Mutating a minibinder against a Sphingomonadales HEAT repeat protein

The target was a HEAT repeat-containing protein from Sphingomonadales, or possibly one domain of it.

Target sequence: MASVKFKLVIEVDGAECFNEELGSECVSGLTGRLQDIEENKDLFGYLAQCASSEVRTDIAYKDNLNEETVELLSQDASIEVRRRLCGQTPFREWASTELLLEYIGADIECAKTIAGSVGDYNNADANKVAIELCKHSDPDVRNALAGSWGAPKKFVKQLLSDPDASVRASAKRTLD

Starting minibinder: MDDKYSVTEEFYDFDDDDFDEVLQEAFERTMELQEEYNGKKKIYSVIFNNKDGIKLKLIMETEN

The predicted pose of the binder on its target:
């Protein structure tokens, strides 16, 4: 599969007023503004192969991704792509328990995202994932789990005794 | 005008009422051009012109 780059040029009355490679620091959100509709699933799959990680990150934000695109982005070399993807609906509907555990072990930001909505990962065992989240060394991850309305309640109850005061407070609020 | 490494297609019916729709059309058309040329060009470009002097070019460059 070939990598592609996109450049956008805008001229007004023959004068160039915009000339940027998509995904450059100056081209914020252009690919992110593409319409998120079912008809664009193939286009998103094409753009998910773009050499620019900024473009791939924009595509990871879309809701209308086919399974092949989600799978491709889930193994992306860029942690920023994976961070963006792991909280989005297509990933949450597709990701297995084992993949979520891998994400949790690999990156604190992904772990916090997964913890905050653990009950919304519909192809995974929320109990197995929550067990590992409760053991996480970073209190911000445990705090995200403690504040998660969809988390299995027994784990939120365990966090009432967490050594971190913010985690305990979040667990109390969620259970009230 | 085409050459050995590039193809460009120009349109004069560009409407500026929705930038995102025009950009989507541009992405789709560069993808279609690549298919029409069986992937044999290095650069595929589309240009949309409107009546107010605005020209939008999307340039797709392939690697390999």
């Amino acid at each position: 599969m070939a990598s592609v780059k996109f450049k956008l040029v805008i001229e007004v009355d023959g004068a160039e007023c915009f000339n940027e490679e998509l995904g450059s620091e100056c081209v914020s959100g252009l690919t992110g503004r593409l319409q998120d509709i079912e008809e664009n699933k193939d286009l998103f799959g094409y753009l998910a192969q773009c050499a620019s990680s900024e473009v791939r990150t924009d595509i990871a934000y879309k809701d209308n991704l086919n399974e092949e695109t989600v799978e491709l982005l889930s193994q992306d070399a860029s942690i920023e792509v994976r961070r963006r993807l792991c909280g989005q609906t297509p990933f949450r509907e597709w990701a297995s328990t084992e993949l979520l555990l891998e994400y949790i072990g690999a990156d604190i930001e992904c772990a916090k995202t997964i913890a905050g909505s653990v009950g919304d990962y519909n192809n995974a065992d929320a109990n197995k994932v929550a067990i590992e989240l409760c053991k996480h060394s970073d209190p911000d991850v445990r705090n995200a789990l403690a504040g998660s309305w969809g988390a299995p309640k027994k784990f939120v109850k365990q966090l009432l005794s967490d050594p971190d005061a913010s985690v305990r407070a979040s667990a109390k609020r969620t259970l009230d | 005008m085409d050459d050995k490494y590039s193809v460009t297609e120009e349109f004069y019916d560009f409407d500026d009422d929705d930038f995102d729709e025009v950009l989507q059309e541009a992405f789709e058309r560069t993808m279609e051009l690549q298919e029409e040329y069986n992937g044999k060009k290095k650069i595929y470009s589309v240009i949309f012109n409107n009546k107010d002097g605005i020209k939008l070019k999307l340039i797709m460059e392939t690697e390999n």

All structures here were predicted, and every verdict on binding was computed from them, not measured.

The first step changed the binder's glutamate 28 to glutamine and glutamate 61 to serine, and predicted binding was weaker. In the parent, meaning the best design so far, Glu28 only grazed target Asn40 and Leu43, while Glu61 made a backbone hydrogen bond with target Lys5. Serine can make that bond too, so these contacts did not explain why the variant could not be placed reliably.

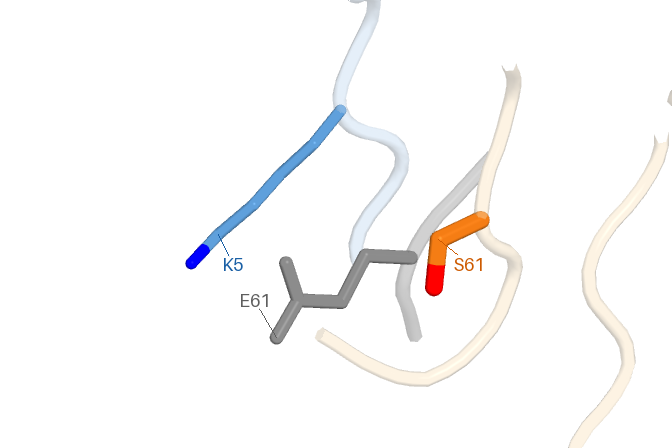
Glutamate 61 to serine near target Lys5, with the old side chain gray, the new one orange and the target's residues blue. These views use one predicted model apiece and draw its polar contacts as dashes; the discussion ignores those that don't recur across predictions.

Changing leucine 58 to methionine and methionine 60 to tryptophan was computed to be unfavorable. Both original residues sat in the binder's third strand against target Phe6, and Met60 also reached target Val4 and Tyr46. Tryptophan may have been too bulky there, though the variant's position was uncertain.

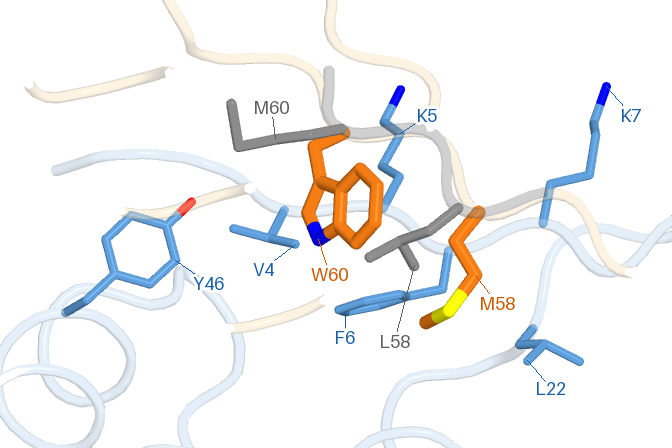
Methionine 60 to tryptophan and leucine 58 to methionine, with target Val4, Phe6 and Tyr46.

Next came lysine 55 to glutamine and glutamate 63 to lysine, a pair expected to hurt. The parent's Lys55 formed a salt bridge with target Glu11, and its Glu63 formed one with target Lys5. The mutations removed one charge and reversed the other, plausibly costing both attractions, but no dependable complex emerged to confirm it.

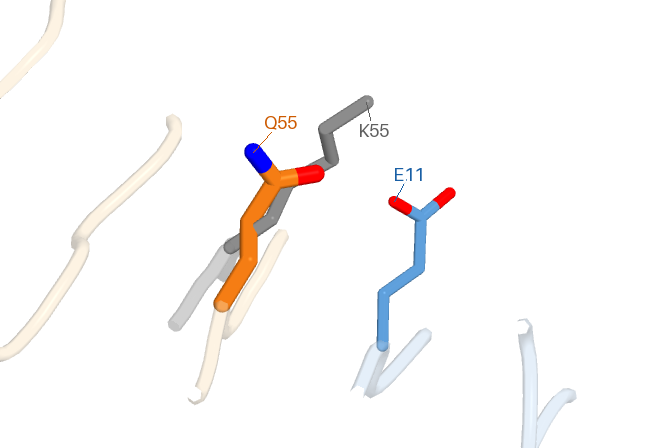
Lysine 55 to glutamine beside target Glu11.

With leucine 23 to tyrosine and phenylalanine 27 to arginine, both in the binder's first helix, predicted binding weakened. Leu23 had touched target Leu34, and Phe27 had nestled among target Phe6, Leu22, Leu34, Leu43 and Leu47. Burying a charge in such oily surroundings is costly, which may be why the variant found no clear fit.

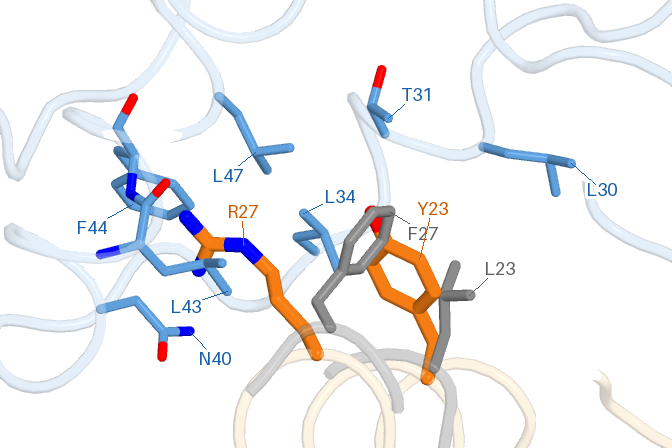
Phenylalanine 27 to arginine and leucine 23 to tyrosine, overlaid on the parent's pose near target Leu34, Leu43 and Leu47.

Isoleucine 59 to leucine with glutamate 63 to glutamine was computed to be strongly unfavorable. Binder Ile59 had rested against target Lys7 and hydrogen-bonded to its backbone. Leucine favors strands less than isoleucine does, and glutamine cannot keep the salt bridge to target Lys5. Either could have mattered, as the new arrangement was unresolved.

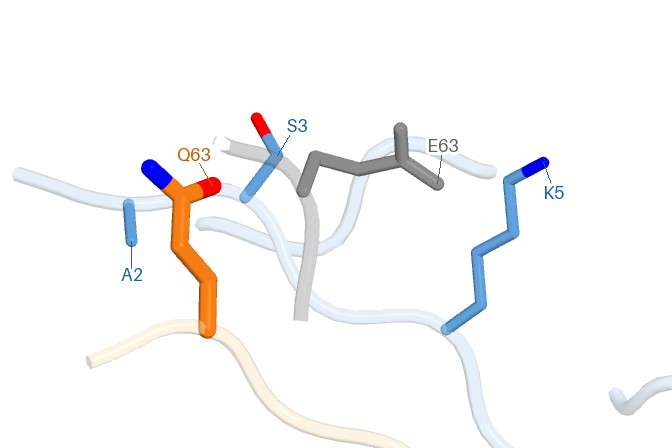
Glutamate 63 to glutamine, overlaid on the parent's pose near target Ala2, Ser3 and Lys5.

Mutating leucine 23 to tryptophan and phenylalanine 27 to serine was expected to hurt badly. A small, polar serine probably left empty the space that the binder's ring had filled beside target Phe6 and its neighboring leucines. Tryptophan may also have crowded target Leu34, but the model was too uncertain to tell.

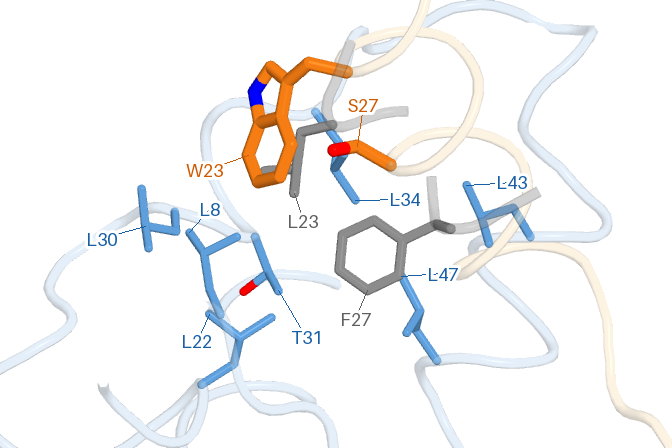
Phenylalanine 27 to serine and leucine 23 to tryptophan, overlaid on the parent's pose near target Leu22, Leu34 and Leu47.

Aspartate 18 to threonine and lysine 57 to phenylalanine made predicted binding much weaker. Asp18, in a binder loop, had no lasting target contact, and Lys57 paired with target Val9 through its backbone. Neither contact pattern explained the loss of a reliable complex. The starting design remained the parent.

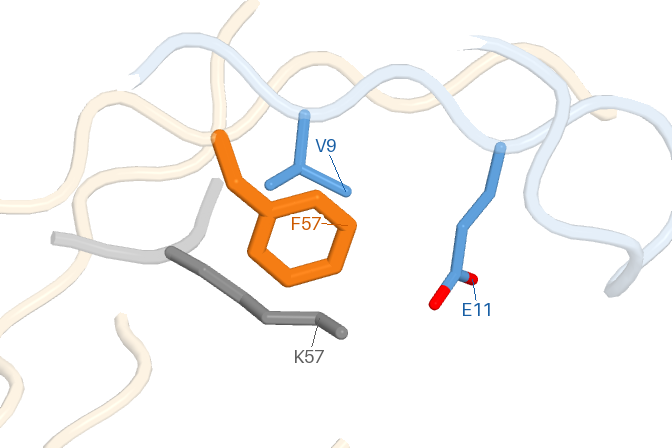
Lysine 57 to phenylalanine near target Val9 and Glu11.

The next step, glutamine 24 to leucine with methionine 31 to leucine, was computed to be strongly favorable. Binder Gln24 had hydrogen-bonded to target Asn40, whereas Leu24 lay against target Leu30 and Arg33. Binder Leu31 kept methionine's contact with target Tyr46 and added Leu43 and Leu47.

Nearby, binder Glu21 gained a salt bridge with target Arg33, which binder Asp20 no longer leaned against. Binder Phe27 reached target Val27, and binder Glu28 met target Leu34. A more hydrophobic helix face seemed to settle better against the target's helices, though neither leucine could be credited alone. This variant became the parent.

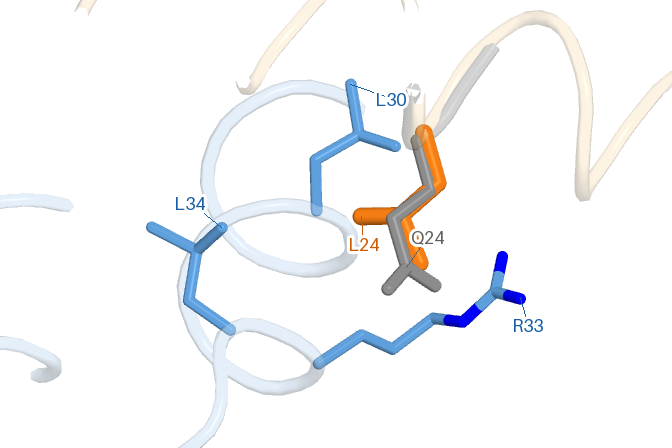
Glutamine 24 to leucine near target Leu30, Arg33 and Leu34, with the earlier binder overlaid on the variant's pose.

Lysine 57 to glutamate and methionine 60 to leucine made predicted binding much stronger. Binder Glu57 kept the backbone bond to target Val9, and Leu60 touched target Phe6 while giving up Val4 and Tyr46. Binder Leu31 now reached Phe6 too, and binder Asp20 gained a backbone hydrogen bond to target Arg33, although binder Lys55 lost its salt bridge. Leucine may have let helix and strand fit more snugly around Phe6, but the charge reversal could also have contributed. Both mutations were carried forward.

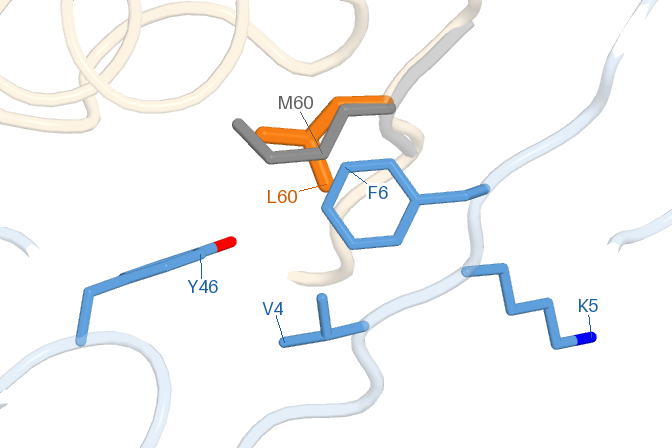
Methionine 60 to leucine with target Val4, Phe6 and Tyr46.

On this new parent, methionine 1 to serine and glutamate 35 to isoleucine were expected to hurt considerably. Binder position 1 had no stable contact either way. Ile35 removed a negative charge beside target Asp42 and added contacts with target Leu43 and Tyr46, which looked attractive locally. However, binder Asp20 lost its bond to target Arg33 and binder Phe27 lost touch with target Leu47, suggesting a less favorable seating of the helix.

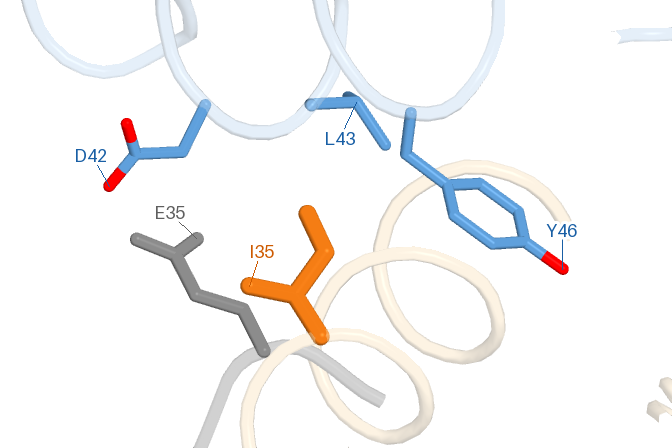
Glutamate 35 to isoleucine among target Asp42, Leu43 and Tyr46.

Alanine 26 to methionine with glutamine 34 to histidine was computed to be unfavorable. Binder position 26 still had no persistent partner, and His34 lay against target Tyr46 as glutamine had. The cost may have been indirect: binder Phe19 lost target Ile10, binder Phe27 lost target Thr31, and binder Leu56 switched from target Leu8 to Ile10.

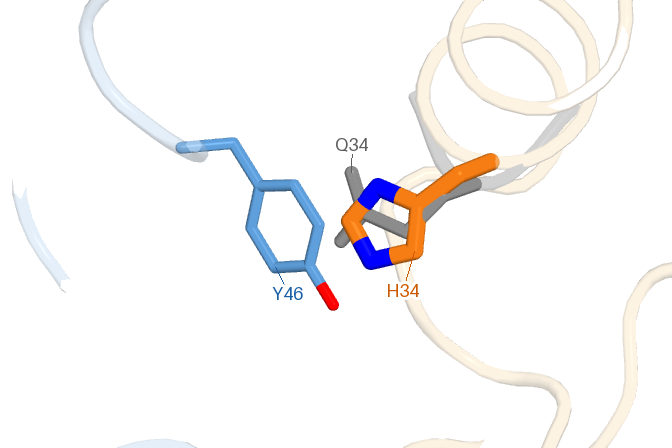
Glutamine 34 to histidine beside target Tyr46.

After phenylalanine 27 to tyrosine and lysine 55 to tyrosine, predicted binding was far weaker. The parent's Phe27 was surrounded by target Phe6, Val27, Leu30, Thr31, Leu34 and Leu47, a largely nonpolar pocket where a hydroxyl might lack a partner. Replacing binder Lys55 could also have disturbed its contact with target Glu11. The variant could not be positioned with confidence.

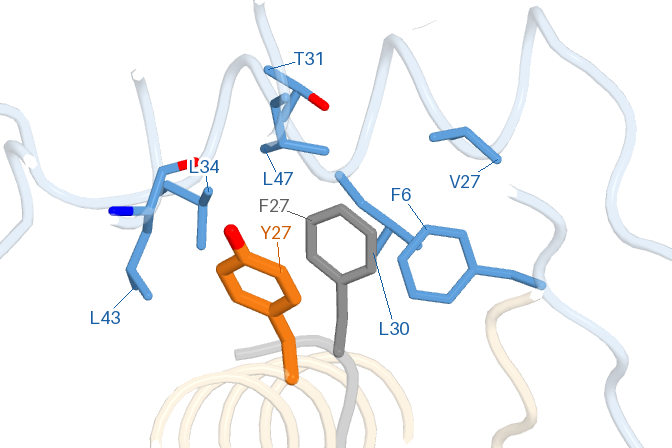
Phenylalanine 27 to tyrosine, overlaid on the parent's pose amid target Phe6, Leu30, Leu34 and Leu47.

Phenylalanine 27 to leucine with glycine 53 to asparagine was computed to be very unfavorable. Leucine is hydrophobic but may have underfilled that pocket. Binder Gly53 had bonded to the backbone of target Asp13, where an added side chain might have interfered. The resulting complex was too doubtful to check either idea.

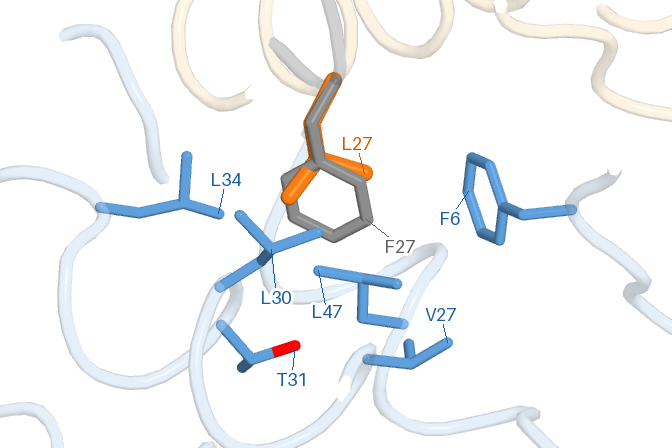
Phenylalanine 27 to leucine, overlaid on the parent's pose amid target Phe6, Val27, Thr31 and Leu47.

Changing isoleucine 54 to methionine and isoleucine 59 to valine was expected to hurt. Binder position 54 only brushed target Ile10, Glu11 and Val12, before and after. Val59 kept the backbone bond with target Lys7 but no longer rested against that residue, so isoleucine's extra carbon may have been useful.

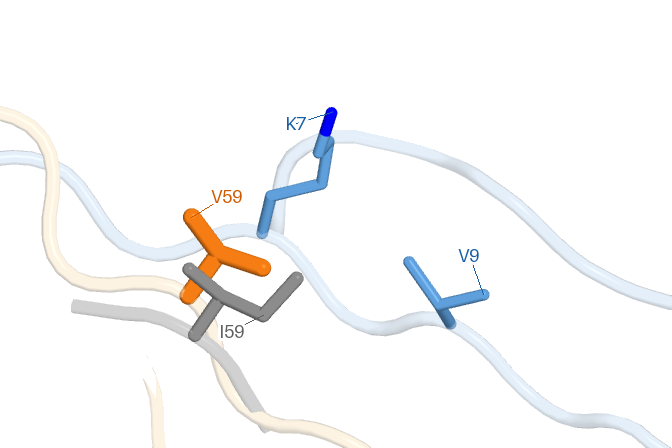
Isoleucine 59 to valine near target Lys7 and Val9.

Glutamate 21 to tyrosine and leucine 58 to tyrosine gave much weaker predicted binding. Binder Tyr21 merely skimmed target Arg33 where glutamate had formed a salt bridge, and binder Asp20 lost its bond to the same arginine. Binder Tyr58 kept target Phe6 but traded Leu8 for Leu22 and Leu30. The new contacts apparently did not make up for those lost.

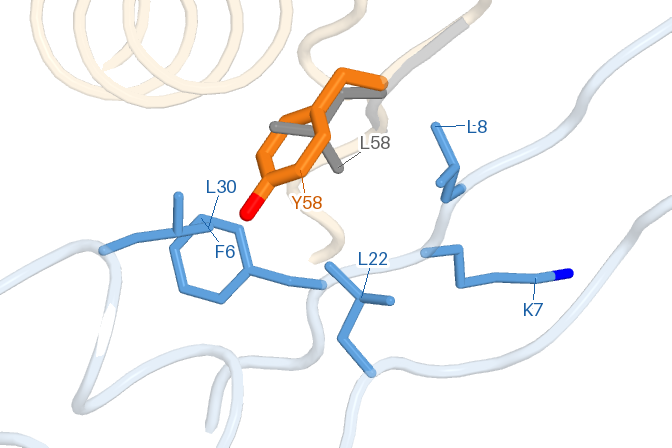
Leucine 58 to tyrosine with target Phe6, Leu8, Leu22 and Leu30.

Glutamine 34 to leucine with glutamate 61 to proline was computed to be highly unfavorable. Binder Gln34 had touched target Tyr46, and Glu61 had paired with the backbone of target Lys5. Proline lacks an amide hydrogen and tends to disrupt strands, making it a plausible but unproven reason why no clear binding mode appeared.

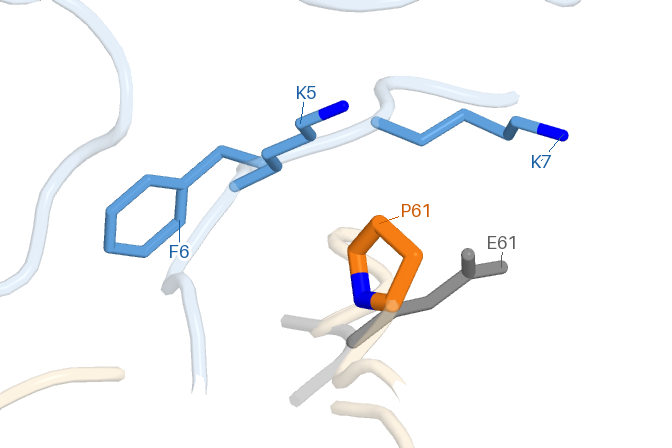
Glutamate 61 to proline alongside target Lys5, Phe6 and Lys7.

Mutating leucine 31 to valine and leucine 58 to serine was expected to hurt greatly. Binder Leu31 had reached target Phe6, Leu43, Tyr46 and Leu47, while Leu58 covered target Phe6 and Leu8. Shortening both probably hollowed out the hydrophobic core of the interface, although the variant's placement was unreliable.

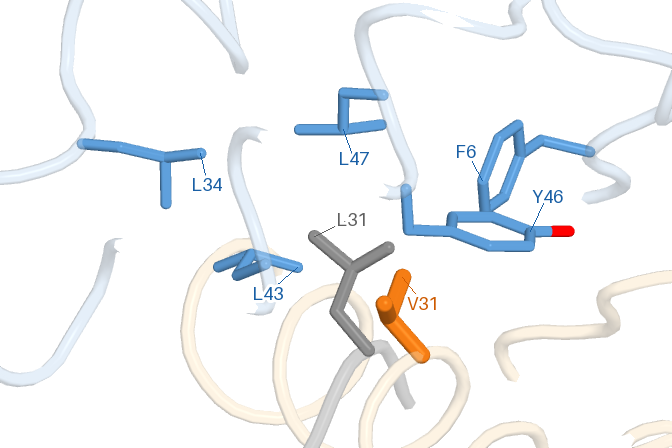
Leucine 31 to valine among target Phe6, Leu43, Tyr46 and Leu47.

The best design overall combined glutamine 24 to leucine, methionine 31 to leucine, lysine 57 to glutamate and methionine 60 to leucine. Its interface was modelled with confidence, and its predicted binding was much stronger than that of the starting design.

Final minibinder: MDDKYSVTEEFYDFDDDDFDEVLLEAFERTLELQEEYNGKKKIYSVIFNNKDGIKLELILETEN

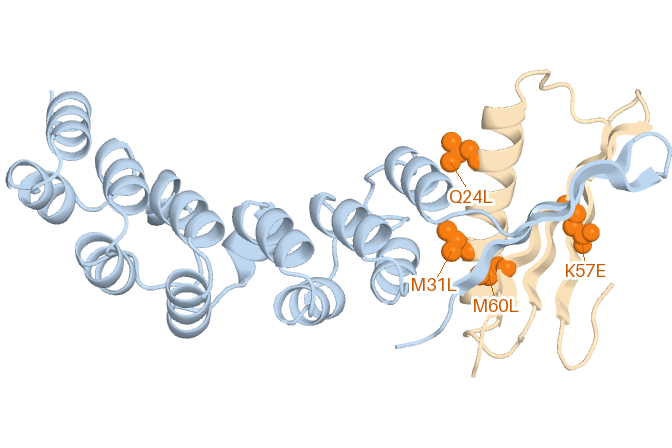
The whole final complex, with the target pale blue, the binder pale orange and the side chains that differ from the start as orange spheres.

Against this target, the predictions favored a hydrophobic helix face beside a paired strand. On the binder's helix, that meant phenylalanine at 27 in the pocket around target Phe6, with leucines at 23, 24 and 31 against the target's helices. At the edge, binder Asp20 and Glu21 engaged target Arg33.

On the binder's strand, the favored design made backbone hydrogen bonds from positions 53, 55, 57, 59 and 61 to target Asp13, Glu11, Val9, Lys7 and Lys5. Its leucines at 56, 58 and 60 covered target Leu8 and Phe6, its isoleucine at 59 lay against target Lys7, and position 57 carried glutamate.

The predictions disfavored variants that replaced binder Phe27, shrank Leu31 and Leu58, put large aromatics at 23, 58 or 60, placed proline in the strand, or gave up the bonds to target Arg33. Because mutations always came in pairs, each of these single-position preferences remained an inference.